Reshaping a minibinder against elongation factor Ts

The starting design is a 72-residue minibinder modelled against elongation factor Ts from Bacteroidales. Its first strand pairs with a target strand through backbone hydrogen bonds, while a helix lies across the neighbouring surface. All structures and binding effects here are computed estimates, and only experiments could confirm them.

Target sequence: MAIALADIKKLRDMTSAGMMDCKKALEEAEGDFKRAVEILREKGKSTLAKRGDNETTQGAVLSRVNGGKAILVCLGCETDFVAATPDFKTLAASIADTAIAEFPADLEALKAAKAADGYSLDENITNQAGKTGEKHVLAY

Starting binder: DLELLIYMGGEPLRMTLNKKELGELSAKVEKRIRKANEGQKIKIKSISLSKDYITFIVERPDGKKQELKDKL

A model of the two together, with the target as the first chain:
Amino acid sequence: MAIALADIKKLRDMTSAGMMDCKKALEEAEGDFKRAVEILREKGKSTLAKRGDNETTQGAVLSRVNGGKAILVCLGCETDFVAATPDFKTLAASIADTAIAEFPADLEALKAAKAADGYSLDENITNQAGKTGEKHVLAY
Amino acid sequence: DLELLIYMGGEPLRMTLNKKELGELSAKVEKRIRKANEGQKIKIKSISLSKDYITFIVERPDGKKQELKDKL
Repeated sequence: MAIALADIKKLRDMTSAGMMDCKKALEEAEGDFKRAVEILREKGKSTLAKRGDNETTQGAVLSRVNGGKAILVCLGCETDFVAATPDFKTLAASIADTAIAEFPADLEALKAAKAADGYSLDENITNQAGKTGEKHVLAY
Repeated sequence: DLELLIYMGGEPLRMTLNKKELGELSAKVEKRIRKANEGQKIKIKSISLSKDYITFIVERPDGKKQELKDKL
């Protein structure tokens, strides 16, 4: 089984665990990032204490106001690890900015709306879910 | 007087409220979503506002629905 250096680095960036611990976790998880994160948490090898126990958030709720209109959106994910990442926060902000700018009629129209990068919000959410190995839900 | 659109699973919630009411509603919605994410994995299906209460209809992981009321 080949665990690529890029995968090990990705897990380290997600968890702040050491490179050796990340490699071992991915090997034990047979390449499954979600399982590798659980392994690191169970073994206490993650540096989540630097942000984890005091920063347990499980998604983002954002509002925007523009003129006489306002929106409220929620982007959820499975763990506080992902919710705390800059990429997750940036995605949540992009969703809120698109919603107040275009004021779509419903959630499906919001998902189809294009963010500033030219991709739809649904595409960006799917890509983020793929990168993290965690389910992302635009809801509530 | 703001036209608020809350993007939820299913039909969005639409309501008219002022900035003070928006602040109060946003805080209570955030608390419910945070609590849902922390332990119960519940889905908020609807939110309604009355003079004295915010009422949430939630769907539990087993598919059952439950009404939760918060006093304003």

Binder Glu3, Leu5 and Tyr7 make the strand pairing, with target Gly68, Ala70 and Leu72. On the binder helix, Glu30, Ile33 and Asn37 cover a patch formed by target Gln58, Val61 and Tyr140. Each step mutates the best binder so far, called the reference, and is judged against it.

1. Q: Gain, loss or no change from p.Leu2Tyr + p.Glu30Ala? A: A large predicted loss. Binder Leu2, near the start of the pairing strand, rests on target Val65, Gly68 and Ala70, while Glu30 leans on target Val61. Alanine may be too short to cover that valine, but the variant has no reliable pose in which to check.

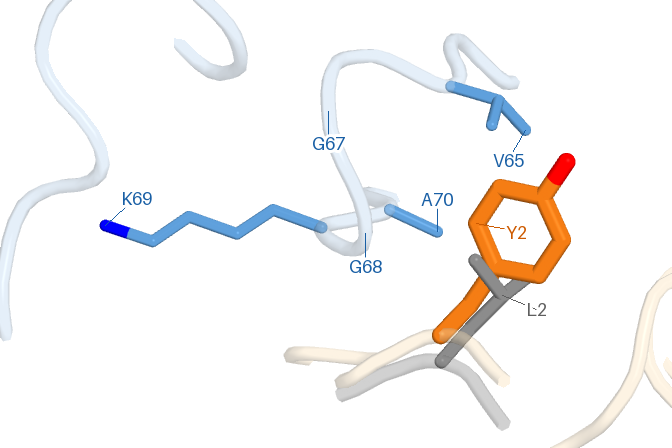
The p.Leu2Tyr site near target Val65, Gly68 and Ala70, with the old side chain gray, the new one orange and target residues blue. Only one of the repeated predictions is pictured each time, with dashes for its possible hydrogen bonds; the description keeps to bonds found in a majority of the models.

2. Q: Should p.Glu30Gln + p.Ile33Leu be avoided? A: Yes, predicted binding drops sharply. Both helix positions originally touch target Val61, and Ile33 also meets target Tyr140. Removing a charge and moving a methyl branch look mild, yet no convincing complex emerges, and the contacts do not reveal why.

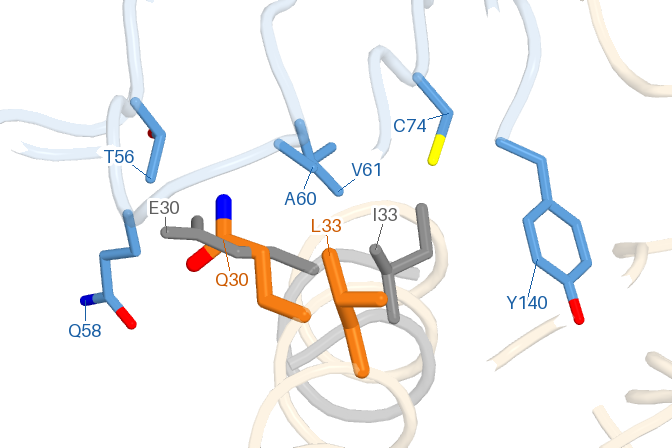
The p.Glu30Gln + p.Ile33Leu sites with target Val61, Cys74 and Tyr140.

3. Q: Does p.Asp1Ser + p.Tyr7Met improve binding, or is it a liability? A: It's a serious predicted liability, leaving the pose uncertain. Binder Asp1 only grazes target Gly68. Tyr7, however, nestles among target Ile71, Val73, Pro104, Asp106, Leu107 and Leu110, and hydrogen-bonds to the Pro104 backbone. Methionine has neither ring nor hydroxyl, making it the likelier cause.

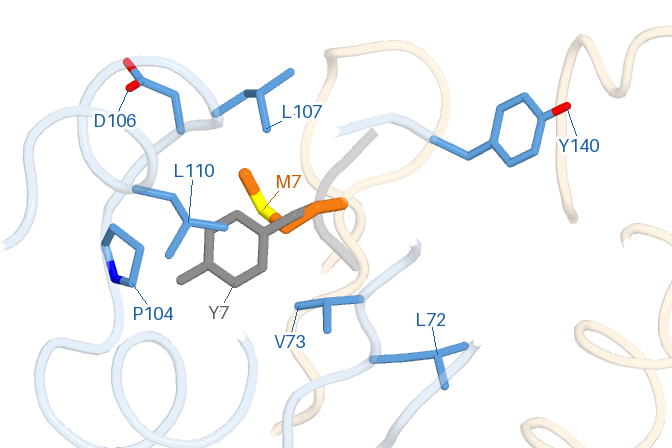
The p.Tyr7Met site among target Val73, Pro104, Asp106, Leu107 and Leu110.

4. Q: Gain, loss or no change from p.Met8Leu + p.Asn37Met + p.Glu38Arg? A: A predicted gain, and all three mutations enter the reference. Where binder Asn37 touched just target Gln58, the longer, nonpolar methionine also reaches Thr57, Gly59, Cys74 and Tyr140. Loop residue 8 goes from brushing target Tyr140 to resting on it, while Arg38 only skims target Thr57. Binder Lys41 also gains a salt bridge to target Glu55, and binder Ala36 and Ile44 make new contacts with Tyr140. Fuller coverage around that ring plausibly explains the gain.

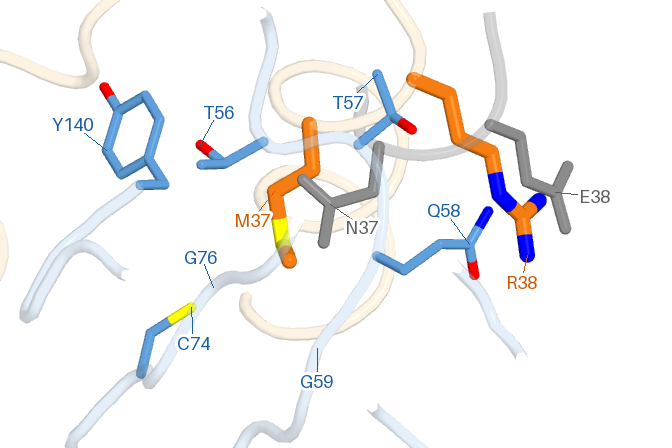
The p.Asn37Met + p.Glu38Arg sites beside target Thr57, Gln58, Cys74 and Tyr140.

5. Q: Should p.Tyr7Phe + p.Leu8Phe + p.Pro12Ala be avoided? A: Yes, modelled binding falls steeply, with no dependable pose. Position 7 loses its hydroxyl, position 8 gains bulk beside target Tyr140, and the binder loop loses a rigid proline that lay on target Ala105 and Asp106. Any of these could be responsible.

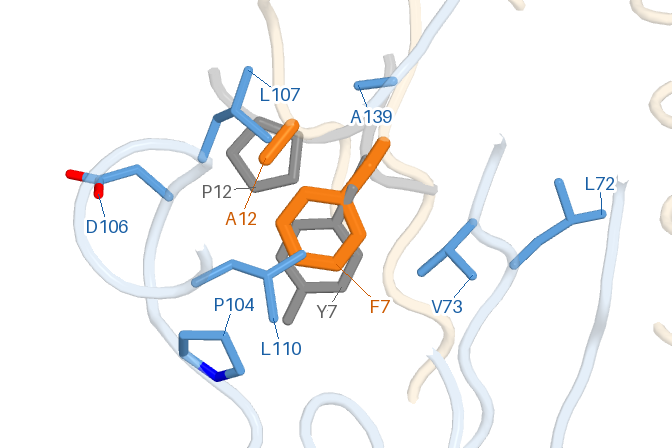
The p.Tyr7Phe + p.Pro12Ala sites near target Pro104, Asp106 and Leu107.

6. Q: Does p.Leu5Phe + p.Met37Arg improve binding, or is it a liability? A: It's a predicted liability. Binder Phe5 preserves the strand pairing and the contact with target Phe103, and adds target Lys69. Arg37 holds target Tyr140 and reaches Thr56, but gives up Thr57, Gln58, Gly59 and Cys74. A charged tip seems to suit this patch less well than methionine.

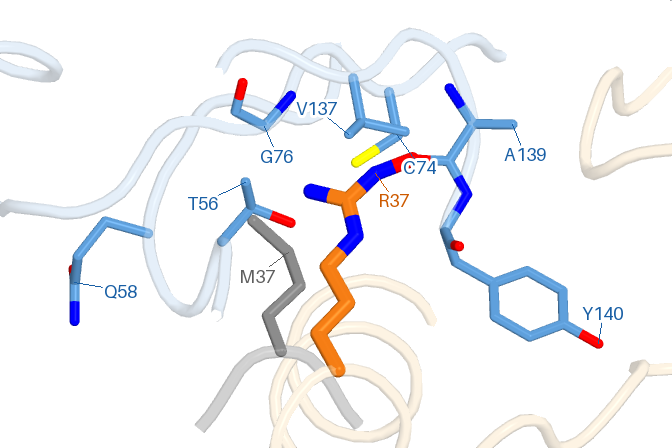
The p.Met37Arg site with target Thr56, Gln58, Cys74 and Tyr140.

7. Q: Gain, loss or no change from p.Leu2Tyr + p.Gly9Pro + p.Ala36Gly? A: Essentially no predicted change, so the reference stays. Binder Tyr2 touches target Val65 and Gly68 as leucine did. Pro9 settles on target Ala139 and Tyr140, while Gly36 loses alanine's contact with Tyr140, so those effects may cancel. Tyr2 being tolerated here casts suspicion on p.Glu30Ala in step 1.

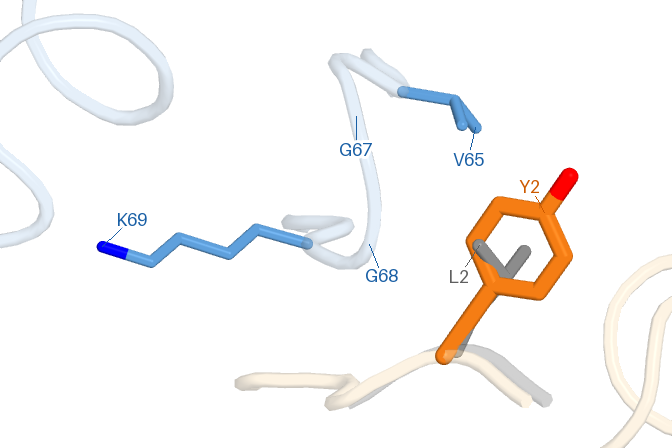
The p.Leu2Tyr site beside target Val65, Gly67, Gly68 and Lys69.

8. Q: Should p.Arg14Ile + p.Leu22Ala + p.Met37Asn be avoided? A: Yes, expected binding is far weaker and the binder's placement is unclear. Binder Arg14 and Leu22 touch the target only lightly in the reference, so giving up Met37's broad contact is the natural suspect, though the other two could matter to the fold.

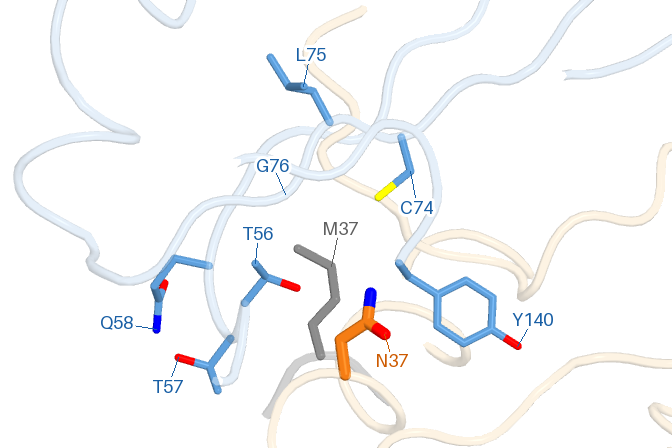
The p.Met37Asn variant laid onto the earlier design's pose, near target Thr57, Gln58, Cys74 and Tyr140.

9. Q: Does p.Leu2Met + p.Glu3Arg improve binding, or is it a liability? A: It's a major predicted liability, with no trustworthy pose. Binder Glu3 pairs with target Gly68 and Ala70 and lies against Phe103. Arginine could make the same backbone bonds, but reverses the charge near target Lys69. That may matter more than the conservative swap at position 2.

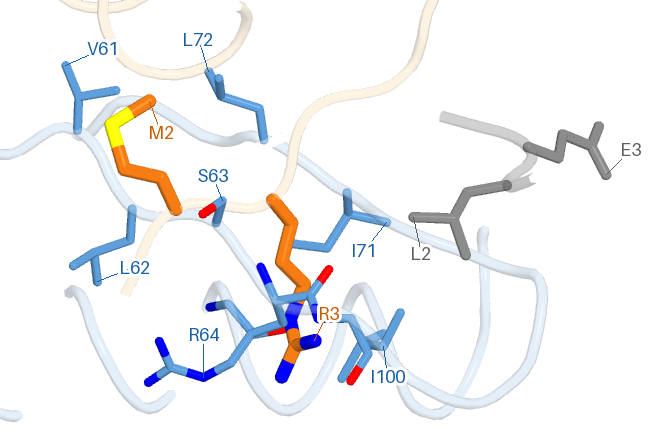
The p.Leu2Met + p.Glu3Arg variant laid onto the earlier design's pose, with target Ser63, Val65, Ile71 and Leu72.

10. Q: Gain, loss or no change from p.Leu5Ile + p.Ser26Leu? A: A predicted gain, and both are carried forward. Binder Ile5 keeps leucine's contacts, and its branched shape generally suits strands. On the helix, Ser26 hardly reached target Ser63 and Leu72, whereas leucine sits against both, probably filling spare room. Binder Leu22 also settles onto target Val65 and Ala70, although Met37 lets go of target Thr57.

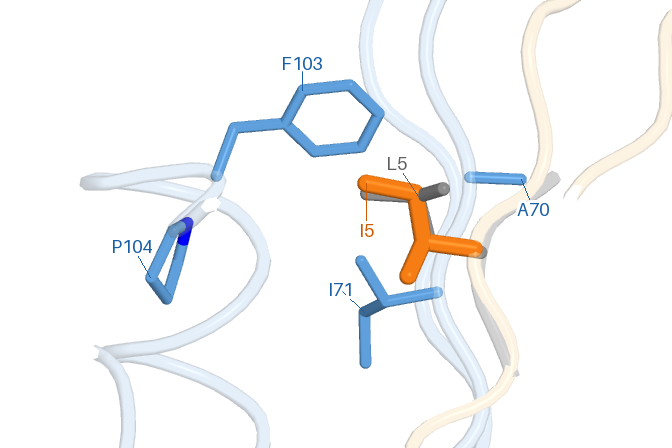
The p.Leu5Ile site with target Ala70, Ile71, Phe103 and Pro104.

11. Q: Should p.Leu8Ile + p.Lys41Gln be avoided? A: Yes, computed binding drops a long way. Binder Ile8 still meets target Tyr140, but neutral Gln41 loses the salt bridge to target Glu55 and finds no lasting partner. The missing charge pair is the visible explanation, although isoleucine might also strain the loop.

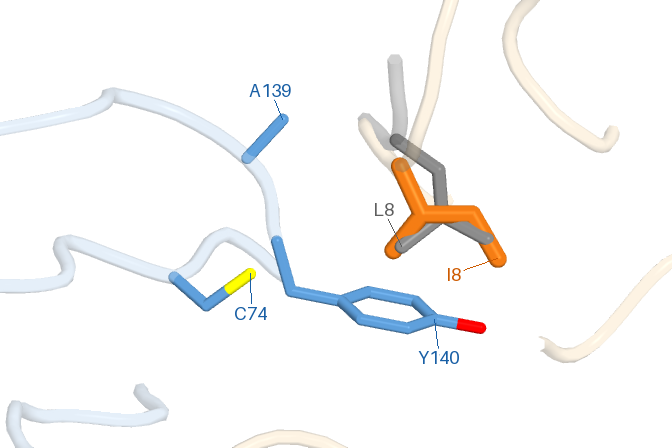
The p.Leu8Ile site beside target Cys74, Ala139 and Tyr140.

12. Q: Does p.Gly9Pro + p.Val29Thr + p.Ile42Tyr improve binding, or is it a liability? A: It improves predicted binding, and all three join the reference. Binder Pro9 again lies on target Ala139 and Tyr140, which glycine scarcely engaged, and may stiffen the loop. This time Ala36 is retained. Thr29 keeps valine's contact with target Leu72, and Tyr42, like isoleucine, only brushes Tyr140. Binder Arg34 gains a hydrogen bond to the target Gly59 backbone. Proline is an appealing explanation, but it is never tested alone.

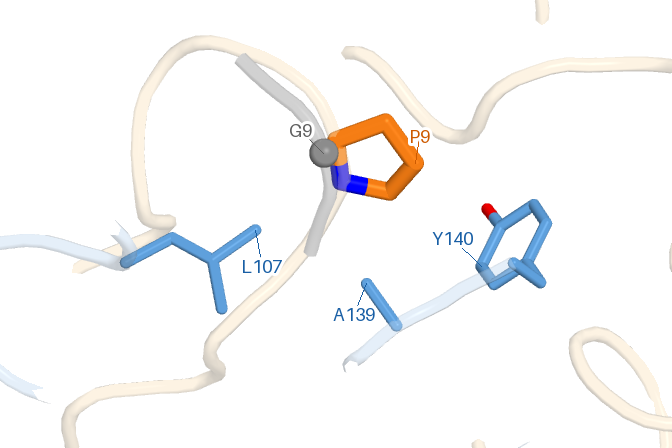
The p.Gly9Pro site with target Leu107, Ala139 and Tyr140.

13. Q: Gain, loss or no change from p.Tyr7Glu + p.Leu8Lys + p.Arg34Lys? A: A heavy predicted loss, without a credible pose. Charges replace binder Tyr7 in its largely nonpolar pocket and Leu8 against target Tyr140, where shedding water would probably be costly. Lysine may also miss Arg34's bond to target Gly59.

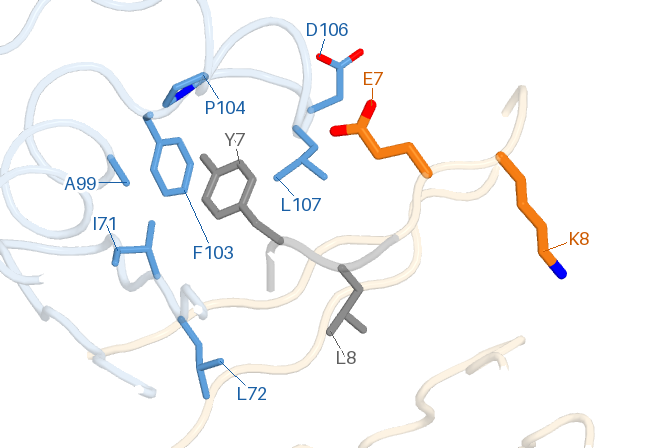
The p.Tyr7Glu + p.Leu8Lys variant laid onto the earlier design's pose, near target Ile71, Pro104, Asp106 and Leu107.

14. Q: Should p.Leu2Ser + p.Leu4Val + p.Ile6Phe be avoided? A: Yes, predicted binding drops. Binder Ser2 and Phe6 retain their contacts with target Gly68 and Leu72 respectively, but the shorter Val4 keeps Ala70 while losing Ile71. Farther away, binder Met37 slips off target Thr57, Gln58 and Cys74, suggesting that repacking the strand disturbs the helix.

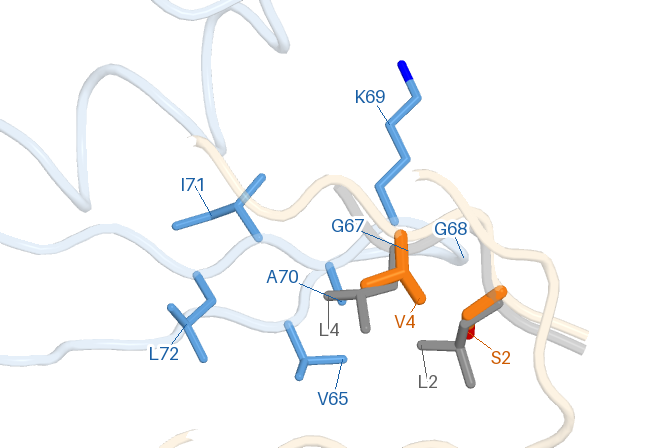
The p.Leu2Ser + p.Leu4Val sites along target Val65, Gly68, Ala70 and Ile71.

15. Q: Does p.Leu2Asn + p.Tyr7Phe + p.Pro12Lys improve binding, or is it a liability? A: It's a severe predicted liability, and no firm pose results. Binder position 2 turns polar beside target Gly68. As in step 5, Tyr7's hydroxyl and Pro12's ring against target Asp106 disappear together, so their roles remain entangled.

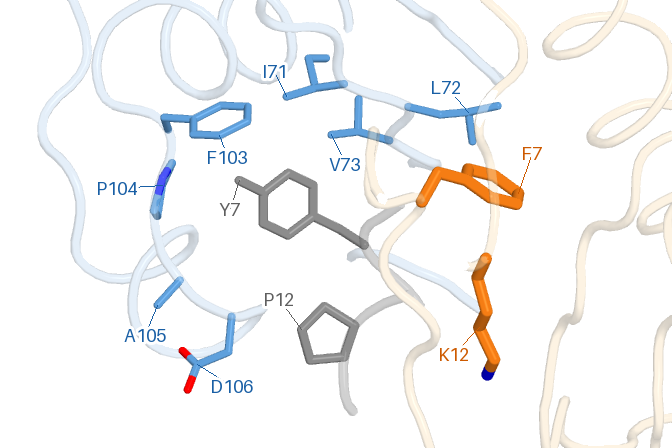
The p.Tyr7Phe + p.Pro12Lys variant laid onto the earlier design's pose, near target Pro104, Ala105 and Asp106.

16. Q: Gain, loss or no change from p.Leu8Ala + p.Pro9Gly + p.Met37Asn? A: A large predicted loss. Binder Ala8 still touches target Tyr140, but Gly9 and Asn37 make only glancing contacts. The binder shifts, pulling its Leu22 off target Val65 and Ala70 and its Leu26 off Ser63. The side chains around Tyr140 appear to help seat the whole helix.

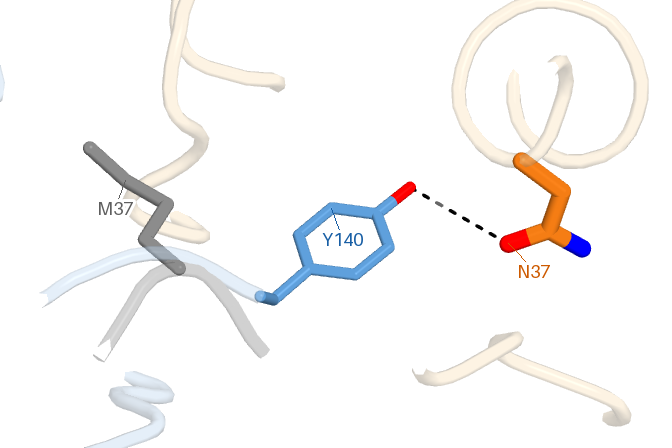
The p.Met37Asn site beside target Tyr140, with the old binder laid onto the new pose.

17. Q: Should p.Tyr7His + p.Leu8Gln + p.Arg38Glu be avoided? A: Yes, modelled binding is much poorer and the pose is unresolved. Histidine is smaller and more polar than binder Tyr7, and glutamine offers target Tyr140 a less greasy partner than Leu8. Both seem likelier causes than losing Arg38's faint contact with target Thr57.

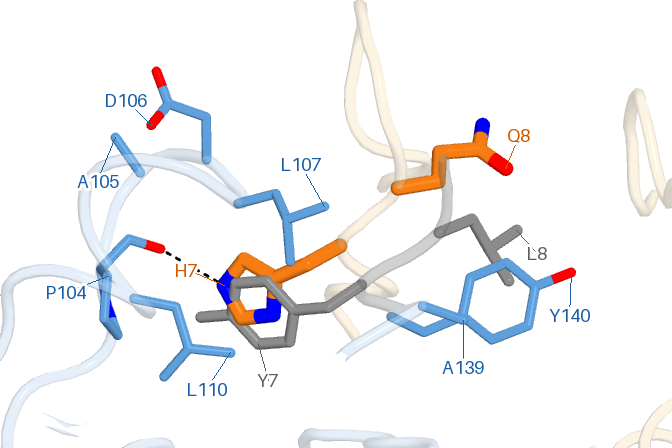
The p.Tyr7His + p.Leu8Gln sites near target Pro104, Asp106, Leu107 and Tyr140.

The best design is the reference from step 12, which also carries the mutations from steps 4 and 10. It has a confidently modelled interface and is predicted to bind far better than the start.

Final binder: DLELIIYLPGEPLRMTLNKKELGELLAKTEKRIRKAMRGQKYKIKSISLSKDYITFIVERPDGKKQELKDKL

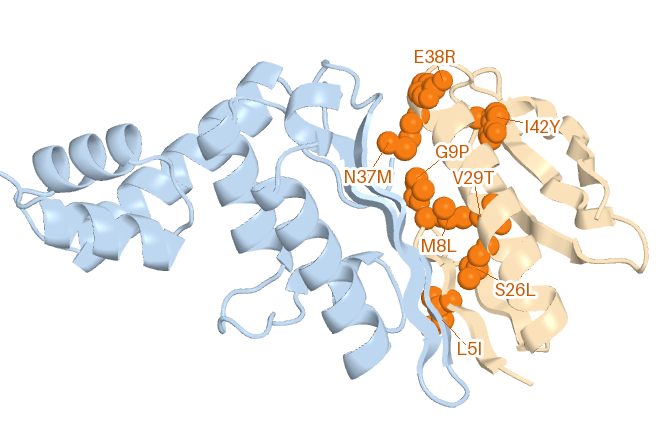
The final complex, with the target pale blue, the binder pale orange and side chains that differ from the start as orange spheres.

What does this target want? The predictions favor a binder strand paired with target Gly68, Ala70 and Leu72, with aliphatic side chains at positions 4 to 6 and tyrosine at 7, filling the pocket by target Pro104 and Leu107. Around target Tyr140, they favor nonpolar packing from binder Leu8, Pro9, Ile33, Ala36 and Met37. Binder Leu26 covers target Ser63 and Leu72, Arg34 bonds to the target Gly59 backbone, and Lys41 supplies a positive charge for target Glu55.

The predictions disfavor combinations that replace binder Tyr7, Pro12 or Glu30, put polar or charged residues at 8 or 37, reverse the charge at 3, or neutralize 41. Since every step changes several residues, these single-position preferences remain inferences.